Mutations in a nanobody against pyridoxal phosphate homeostasis protein

Target, bacterial pyridoxal phosphate homeostasis protein: MNETFEQRLERVEQRIAKACQNAGRSREEVRLLAVSKTKPPEAVREAAGCGLRLFGENRVQEAQSKIPLCPPGLEWHLIGHLQTNKAKIAARFFQMVHSVDSLKLLEALDSHAGTTLPVLLQVNVSGEAAKFGMKPDEVAGVIETANRLQKCEVHGLMTIPPFSPDPEKTRVHFRALRELRDRLQQETATPLPELSMGMSHDLEVAIEEGSTWVRIGTDLFGSRN

Starting nanobody, numbered sequentially along the chain: QVQLVESGGGLVQAGGSLRLSCAASGRTFSTYTMGWFRQAPGKEREFVAAISYFRDRTYYADSVKGRFTISRDNAKNTVYLQMNSLKPEDTAVYYCAARRLGLRGYPTVLAYDYWGQGTQVTVSS

Predicted structure:
């Protein structure tokens, strides 16, 4: 059965709404970020026609070529790894960067941003060999430095845990990120309202553990278009 | 949905002051970035001020810096615009606007999801 984008969106929205209800949270606490990596501008236009305005991209070069061909007024977030030498381009095209994983990158974004740039700090909460994200014990120092920067604002944390076919196995990582956020707020006297965690497979678990951004790709756009 | 209702507009002499209010209905107001925009006859809607949900950081158009102050009262779900030292060029319909989370693009009309119907401010010389 070939589904329309609108039908896929409705199903995703119902999952989010139900997860919020089950967790005693209002739907407005959770934002859906439509992950449009590898999708052409036509797919973005279709999504925007269904009311979506928040899009996530993994790669600066793809975004740089794609965004000018998309409708105006969309909000673009970078959620993939960002090399420091691409910070200038990223600061130009994105309204938020979720994937800041070093102080050096944060400072590069700050120096190139023309206006205020919200960011999230990507944290490796799993401790696995993968090197994506800061170590938890590094984060307080980065926040303290960020509080002195002129353009970049640290609004919270992000994590991408290892994939598990059982979403309940990711719960421990989402909880760890939320608990780290709570401790850091006290330690640094800095509000950190955002938690970017949860994707198509595990969004319910992420919402139960306090996610404020869920990043949804395939369940919205399909696996191939 | 969020409904926004502006009040406090009116006629004032140059050099005078007005305080605009924008009451928001229903939703968790504290998670919204709030903005004020204005539109003079024959002109496009332009940014005046914004207050971020994040640390209540404030932002102003250059033309109003030092004269206007935006503030919010989360307990009353209300945002204010205190306008001092008013000039005839401040004459416009003033609109309250809201967006949930996300801060970049706050001077851009398209960045805001919800809008009030506006309140008229007229500054006579």
């Amino acid at each position: 059965m070939n589904e329309t984008f609108e039908q896929r969106l409705e199903r995703v929205e119902q999952r989010i709404a139900k997860a919020c209800q089950n967790a005693g949270r209002s739907r407005e606490e959770v934002r859906l970020l439509a992950v449009s990596k590898t999708k052409p501008p036509e797919a973005v236009r279709e999504a925007a026609g269904c009311g979506l305005r928040l899009f996530g991209e993994n790669r600066v070069q793809e975004a740089q070529s794609k965004i000018p061909l998309c409708p105006p007024g969309l909000e673009w977030h970078l959620i993939g790894h960002l090399q420091t030498n691409k910070a200038k381009i990223a600061a130009r095209f994105f309204q938020m960067v979720h994937s800041v994983d070093s102080l050096k990158l944060l400072e590069a974004l700050d120096s190139h941003a023309g206006t205020t740039l919200p960011v999230l700090l990507q944290v490796n909460v799993s401790g696995e060999a993968a090197k994506f994200g800061m170590k938890p014990d590094e984060v307080a120092g980065v926040i303290e430095t960020a509080n002195r920067l002129q353009k970049c604002e640290v609004h919270g944390l992000m994590t991408i845990p290892p994939f598990s076919p059982d979403p309940e196995k990711t719960r421990v990582h989402f909880r760890a990120l939320r608990e780290l956020r709570d401790r850091l707020q006290q330690e640094t006297a800095t509000p950190l309202p955002e938690l970017s965690m949860g994707m198509s497979h595990d969004l319910e678990v992420a919402i139960e553990e306090g996610s404020t951004w869920v990043r949804i790709g395939t369940d919205l756009f399909g696996s191939r278009n | 949905q969020v409904q926004l209702v502006e009040s406090g507009g009116g006629l004032v002499q140059a050099g005078g002051s007005l305080r605009l209010s924008c009451a928001a209905s229903g939703r968790t107001f504290s998670t919204y970035t709030m903005g004020w925009f204005r539109q003079a006859p024959g002109k496009e809607r332009e940014f005046v001020a914004a207050i971020s949900y994040f640390r209540d950081r404030t932002y102003y158009a250059d033309s109003v810096k030092g004269r206007f102050t935006i503030s919010r009262d989360n307990a009353k779900n209300t945002v204010y615009l205190q306008m001092n030292s008013l000039k005839p060029e401040d004459t416009a319909v003033y609109y309250c606007a809201a967006r949930r989370l996300g801060l970049r693009g706050y001077p851009t009309v398209l960045a805001y999801d919800y809008w009030g119907q506006g309140t008229q401010v007229t500054v006579s010389s």

The complexes described here were computed, so every structure and binding outcome is a prediction rather than a measurement.

1. The first design introduced Tyr53Trp into CDR2, where the tyrosine lay against target Pro193 and hydrogen-bonded to Glu194. Predicted affinity increased, and this design became the parent sequence, the basis for further mutation and comparison. Tryptophan gave up the hydrogen bond but contacted target His155 as well as Pro193, while binder Thr31 also reached Pro193. The broader ring probably covered this patch well enough to outweigh the lost bond.

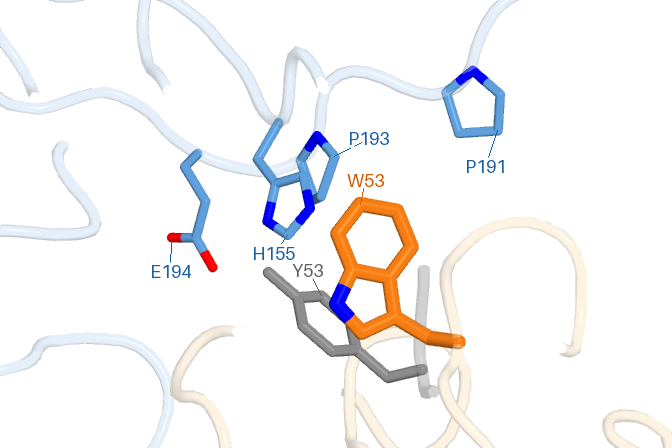
Tyr53Trp beside target His155, Pro193 and Glu194, with the old side chain gray, the new one orange and target residues blue. In every panel, a dashed line is a polar contact in that particular model; the text goes by what most predictions agree on, which may be fewer bonds.

2. Arg100Gln changed a CDR3 arginine that hydrogen-bonded to the backbone of target Glu28 and Glu29, rested against Glu29 and Arg31, and formed a salt bridge with Glu194. The design was expected to be a weaker binder. Glutamine kept the Glu28 bond and bonded to Arg31 through its own backbone, but lost the other interactions. It apparently offered too little surface to compensate.

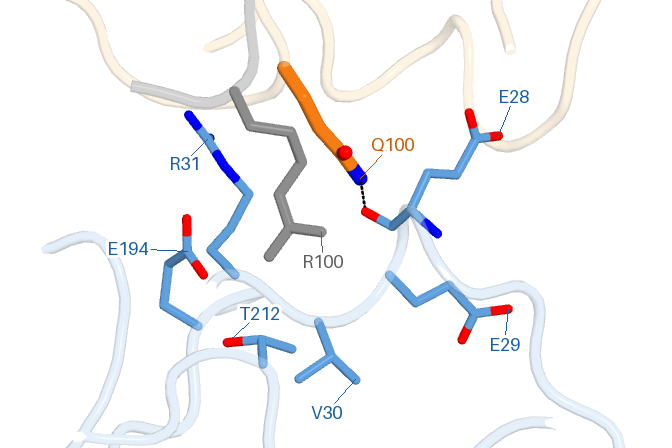
Arg100Gln with target Glu28, Glu29, Arg31 and Glu194.

3. In CDR2, Arg55Ser replaced a residue that lay along target Asn147, in a helix, and hydrogen-bonded to its side chain and backbone. By the model, the design was far less likely to bind. No reliable binding arrangement emerged. Serine was probably too short to reach Asn147.

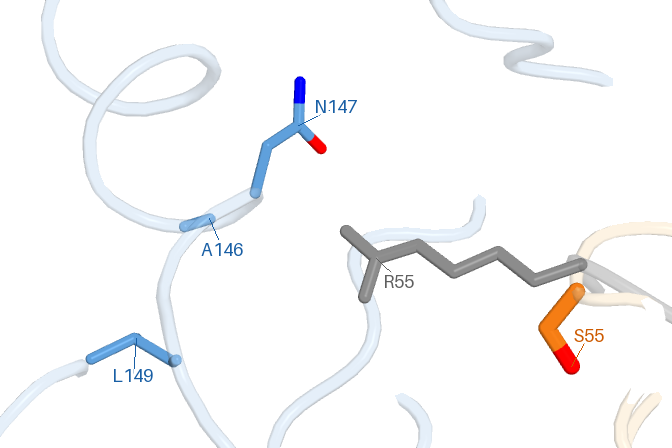
Arg55Ser, overlaid on the parent complex, near target Ala146, Asn147 and Leu149.

4. Arg55Thr exchanged the same arginine, with its bonds to target Asn147, for a branched residue. Predicted affinity decreased sharply, and the nanobody's placement was again uncertain. Together, serine and threonine suggested that a short hydroxyl-bearing side chain could not substitute for arginine's reach and hydrogen-bond donors.

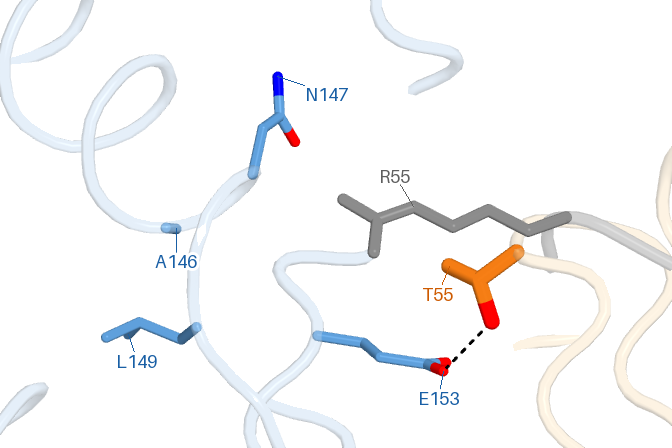
Arg55Thr near target Asn147, Leu149 and Glu153.

5. Tyr32Phe removed the hydroxyl from a CDR1 residue that only grazed target Glu28. The predicted effect was about neutral, and the parent sequence was kept. Phenylalanine made no consistent contact with the target, so the hydroxyl had presumably contributed little.

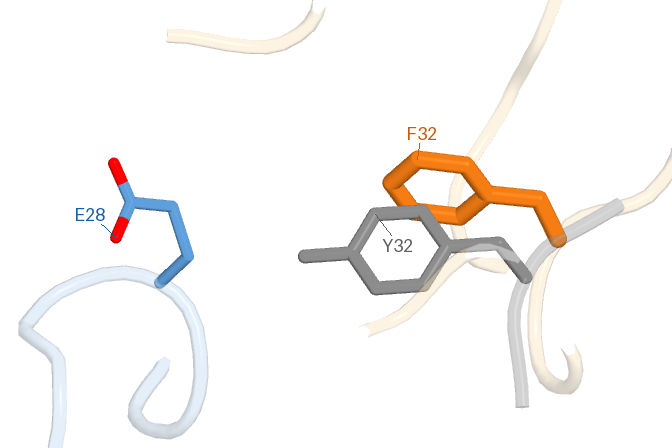
Tyr32Phe beside target Glu28.

6. Leu101Lys placed a positive charge in CDR3, where leucine had rested against target Trp213. This design was expected to be a much weaker binder. The model could not position it with confidence. A long, charged side chain may have been hard to accommodate at this nonpolar contact, with the target's positive Arg31 nearby.

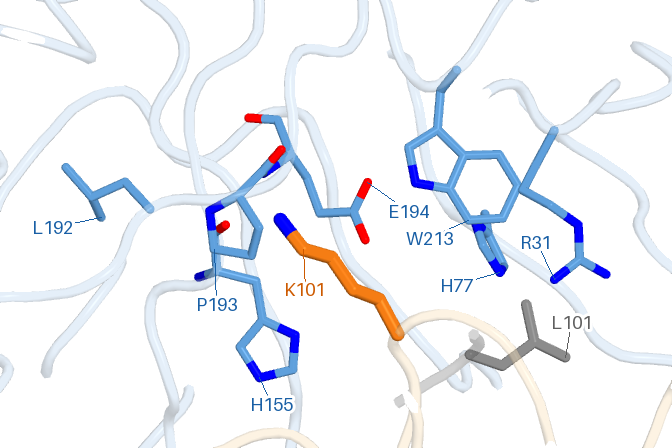
Leu101Lys, overlaid on the parent complex, among target Arg31, Glu194 and Trp213.

7. Gly102Arg added a side chain where CDR3 had brushed target Pro118 and His155. The predicted effect was negative. The arginine formed a salt bridge with target Glu75 but also approached the like charge of Arg31. Other contacts shifted: binder Tyr59 gained a bond to Thr116, for example, while binder Thr31 left Pro193 and Arg100 lost its bond to the Glu29 backbone. Repulsion and rearrangement probably outweighed the new ion pair.

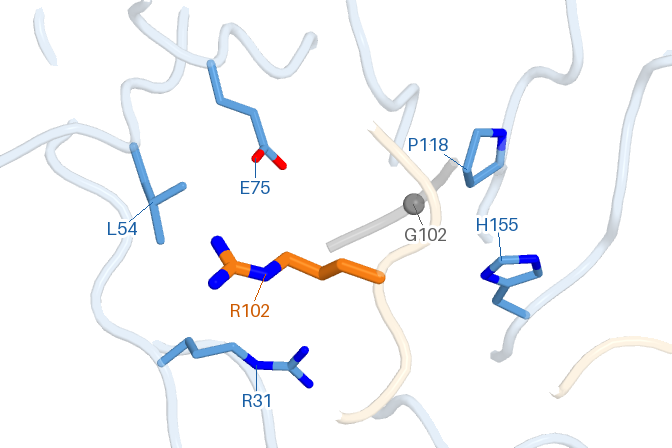
Gly102Arg with target Arg31, Glu75, Pro118 and His155.

8. The next design combined Tyr32Phe, Trp53Tyr and Gly102Leu. In the parent sequence, Tyr32 skimmed target Glu28, Trp53 covered His155 and Pro193, and Gly102 lightly met Pro118 and His155. The combination was much less likely to bind, by the model. It had no dependable docked structure. Tyr32Phe alone had been neutral, and Trp53Tyr undid an earlier gain; leucine may also have crowded position 102, but its share was not isolated.

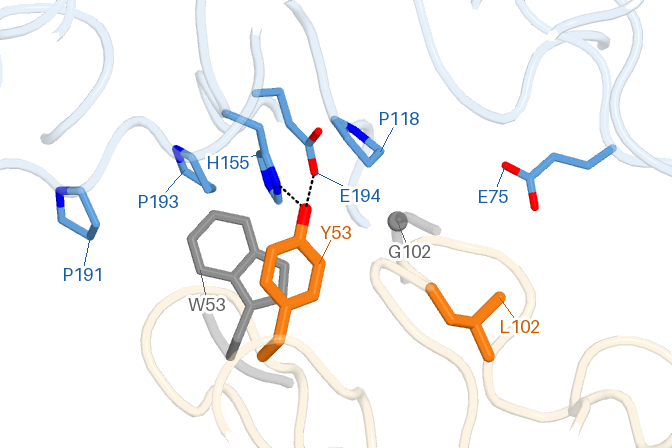
Trp53Tyr and Gly102Leu near target Pro118, His155 and Pro193.

9. Thr31Asn, Arg100Lys and Tyr114Trp were made together. Binder Thr31 touched target Pro193, Arg100 engaged Glu28, Glu29, Arg31 and Glu194, and Tyr114 had marginal contact with Glu28. A large decrease in predicted affinity followed. The complex was too uncertain for contacts to be assigned. Lysine preserved the charge but may not have reproduced arginine's hydrogen bonds, though either accompanying mutation could also have been responsible.

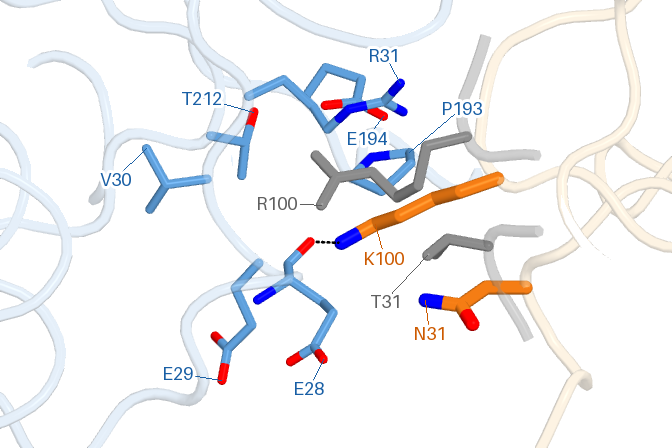
Arg100Lys and Thr31Asn with target Glu28, Glu29, Arg31, Pro193 and Glu194.

10. Leu103Val, Arg104Thr and Asp113Asn all altered CDR3. Leu103 contacted target Thr116, and Asp113 formed a salt bridge with target Arg31. Arg104 lay against Gln95 and Leu117 and hydrogen-bonded to Thr115 and the backbone of Ala91, Phe94 and Thr116. The predicted effect was strongly negative, and no convincing complex was obtained. Removing the arginine's network was a plausible cause, but it could not be separated from the shortened leucine or neutralized aspartate.

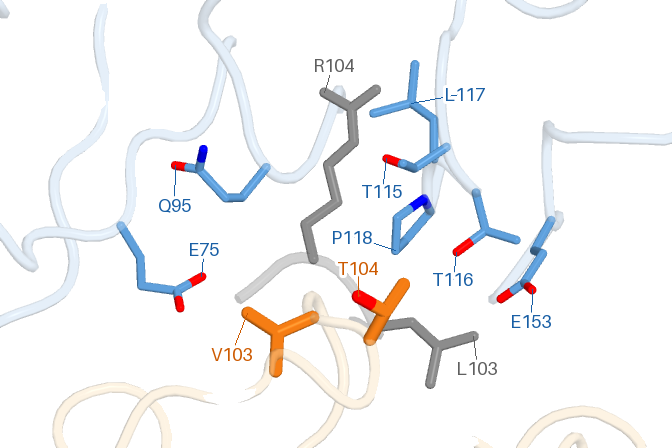
Arg104Thr and Leu103Val, overlaid on the parent complex, near target Gln95, Thr115, Thr116 and Leu117.

11. Another CDR3 design carried Arg100Trp, Leu101Gly and Leu110Tyr. Arg100 linked target Glu28, Glu29 and Glu194, Leu101 leaned on Trp213, and Leu110 scarcely reached Gly73. It was expected to be a much stronger binder, and all three mutations passed into the new parent sequence. Trp100 lay against target Pro193, Glu194 and Thr212, with its backbone bonded to Arg31. Gly101 grazed Glu194, and Tyr110 met target Arg53. Elsewhere, the binder's Gly102 backbone bonded to Glu194, Tyr59 bonded to Thr116, and Arg104 reached Pro118. Aromatic packing and a loop with room to settle closer may have acted together; no single mutation could be credited.

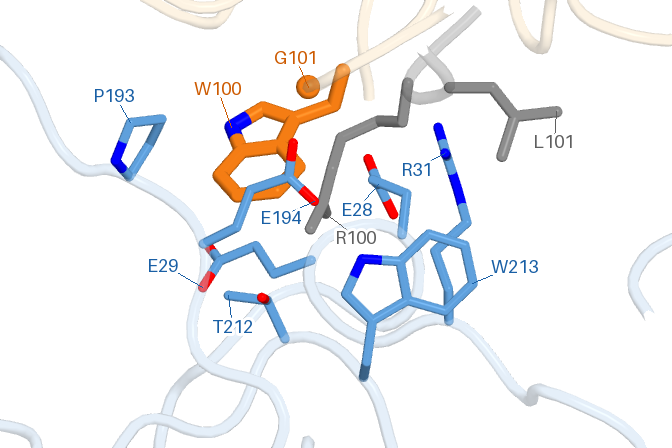
Arg100Trp and Leu101Gly among target Arg31, Pro193, Glu194, Thr212 and Trp213.

12. Arg99Tyr replaced a CDR3 residue that formed a salt bridge with target Glu75 while lying against the similarly charged Arg31. Predicted affinity decreased steeply, and the design found no well-defined position on the target. The Glu75 pairing apparently mattered more than any relief from repulsion, although the ring may also have fitted poorly.

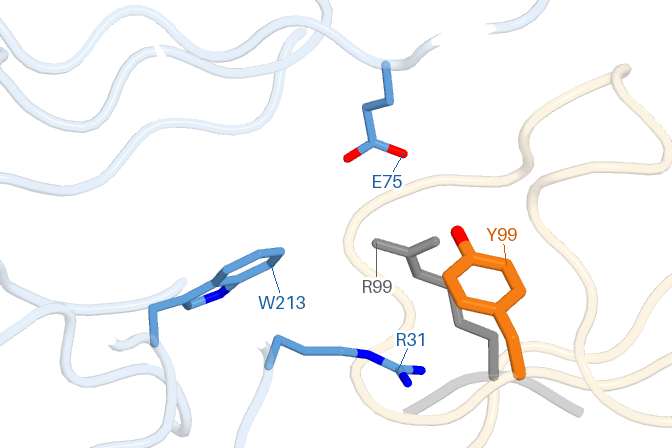
Arg99Tyr with target Arg31, Glu75 and Trp213.

13. Phe54His changed the CDR2 ring that sat against Glu153 and His155 on a target strand. The model rated this design far less likely to bind and left its binding mode unresolved. The smaller, more polar histidine probably could not match phenylalanine's nonpolar contact.

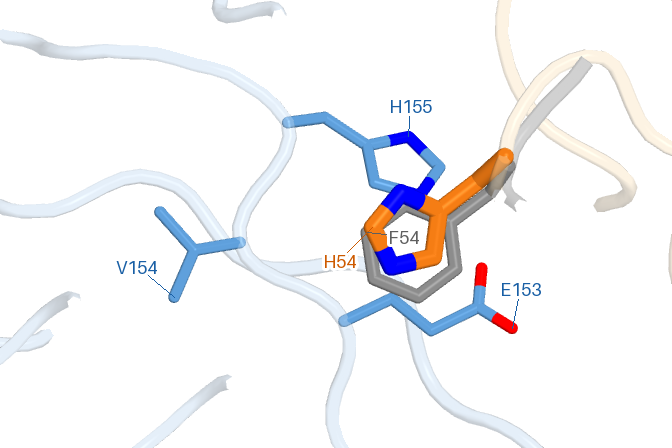
Phe54His, overlaid on the parent complex, beside target Glu153, Val154 and His155.

14. Tyr110Asn substituted a small amide for the CDR3 ring resting on target Arg53. A much weaker binder was expected. Asparagine made only glancing contact with Arg53 and Gly73, while binder Trp100 lost Pro193 and Tyr114 lost a hydrogen bond to Glu28. A larger side chain here seemed to help seat the whole loop.

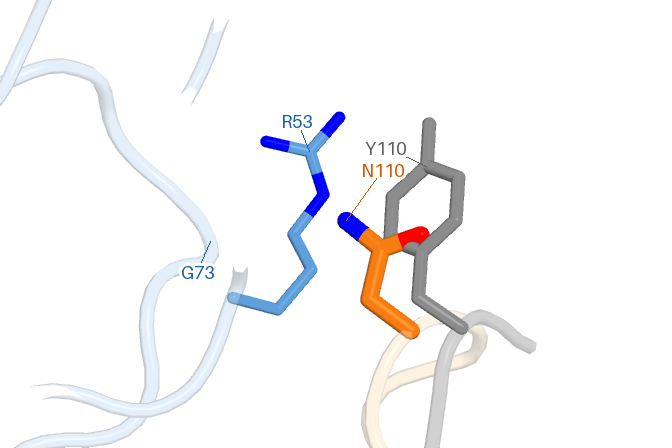
Tyr110Asn near target Arg53 and Gly73.

15. Gly101Arg put a long side chain where CDR3 had just touched target Glu194. The predicted effect was large and negative. Arginine formed a salt bridge with Glu194 and a backbone hydrogen bond to target Arg31, but also pressed against Arg31's positive side chain. Binder Thr31 lost Pro193, and Arg55 lost part of its hold on Asn147. As with lysine earlier, a long cation seemed ill suited to this position, even with an acidic partner.

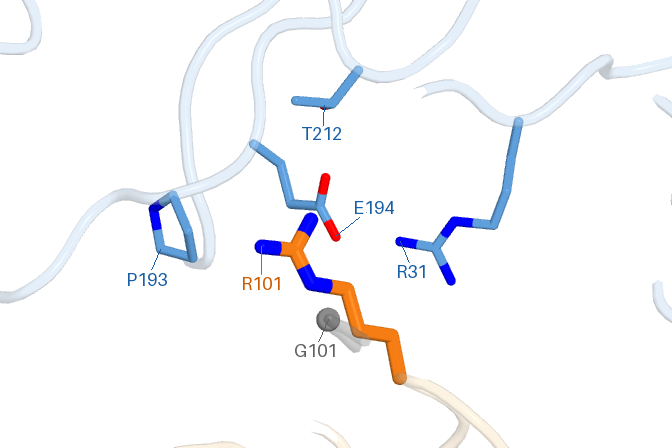
Gly101Arg with target Arg31, Pro193 and Glu194.

16. Thr33Asn altered a CDR1 residue that had no persistent contact with the target. Predicted affinity increased, and the mutation was retained. Asparagine likewise made no lasting contact, and binder Arg55 lost its bond to the Asn147 side chain. The contacts did not explain the gain.

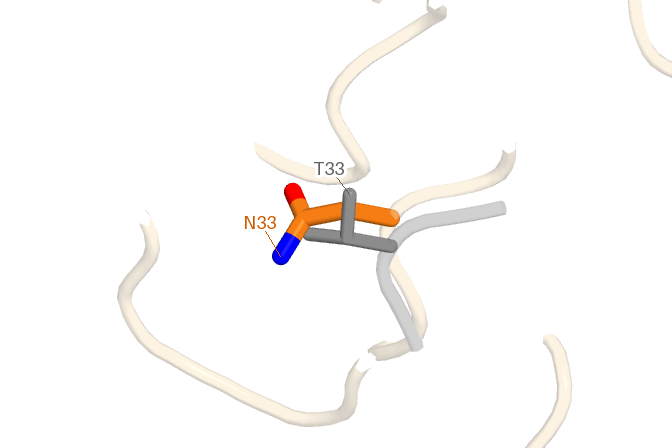
Thr33Asn, with no target residue close enough to be drawn.

This last design was the best overall, carrying Thr33Asn, Tyr53Trp, Arg100Trp, Leu101Gly and Leu110Tyr. Its interface was modeled with confidence, and it was expected to bind much more strongly than the starting nanobody.

Final sequence: QVQLVESGGGLVQAGGSLRLSCAASGRTFSTYNMGWFRQAPGKEREFVAAISWFRDRTYYADSVKGRFTISRDNAKNTVYLQMNSLKPEDTAVYYCAARWGGLRGYPTVYAYDYWGQGTQVTVSS

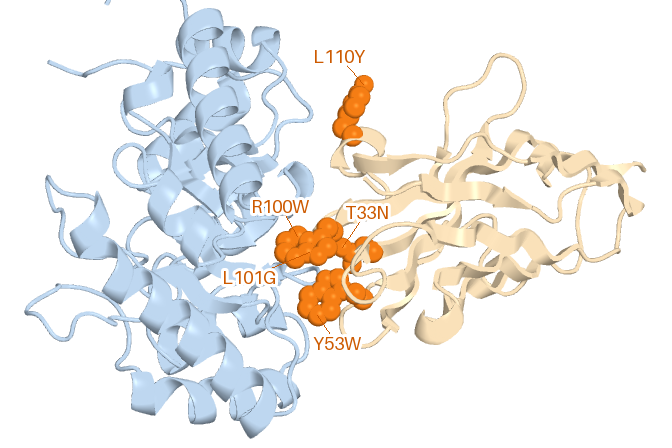
The whole final complex, with the target pale blue, the binder pale orange and side chains that differ from the start shown as orange spheres.

For this target, the predictions favored aromatic side chains over the patch formed by Glu153, His155, Pro193 and Glu194: tryptophan at binder position 53, phenylalanine at 54 and, as part of a combined change, tryptophan at 100. Tyrosine suited position 110, although its contact with target Arg53 was not among those seen in the final model.

Around this patch, they favored long hydrogen-bond donors and ion pairs, with binder Arg55 reaching the backbone of target Asn147 and Leu149, and Arg99 pairing with Glu75. Binder Arg104 bonded to the backbone of Ala91, Phe94, Thr115 and Thr116, but was changed only in combination; Arg57 paired with Glu153 and was never varied. Glycine at 101 and 102 appeared to let CDR3 approach Glu194, and asparagine was preferred at 33 for reasons that remained unclear.

The predictions disfavored short replacements for Arg55, tyrosine at 99, glutamine at 100 and smaller polar residues at 54 or 110. They also disfavored added positive charge at 101 or 102, close to target Arg31, where even a new salt bridge came with lower predicted affinity.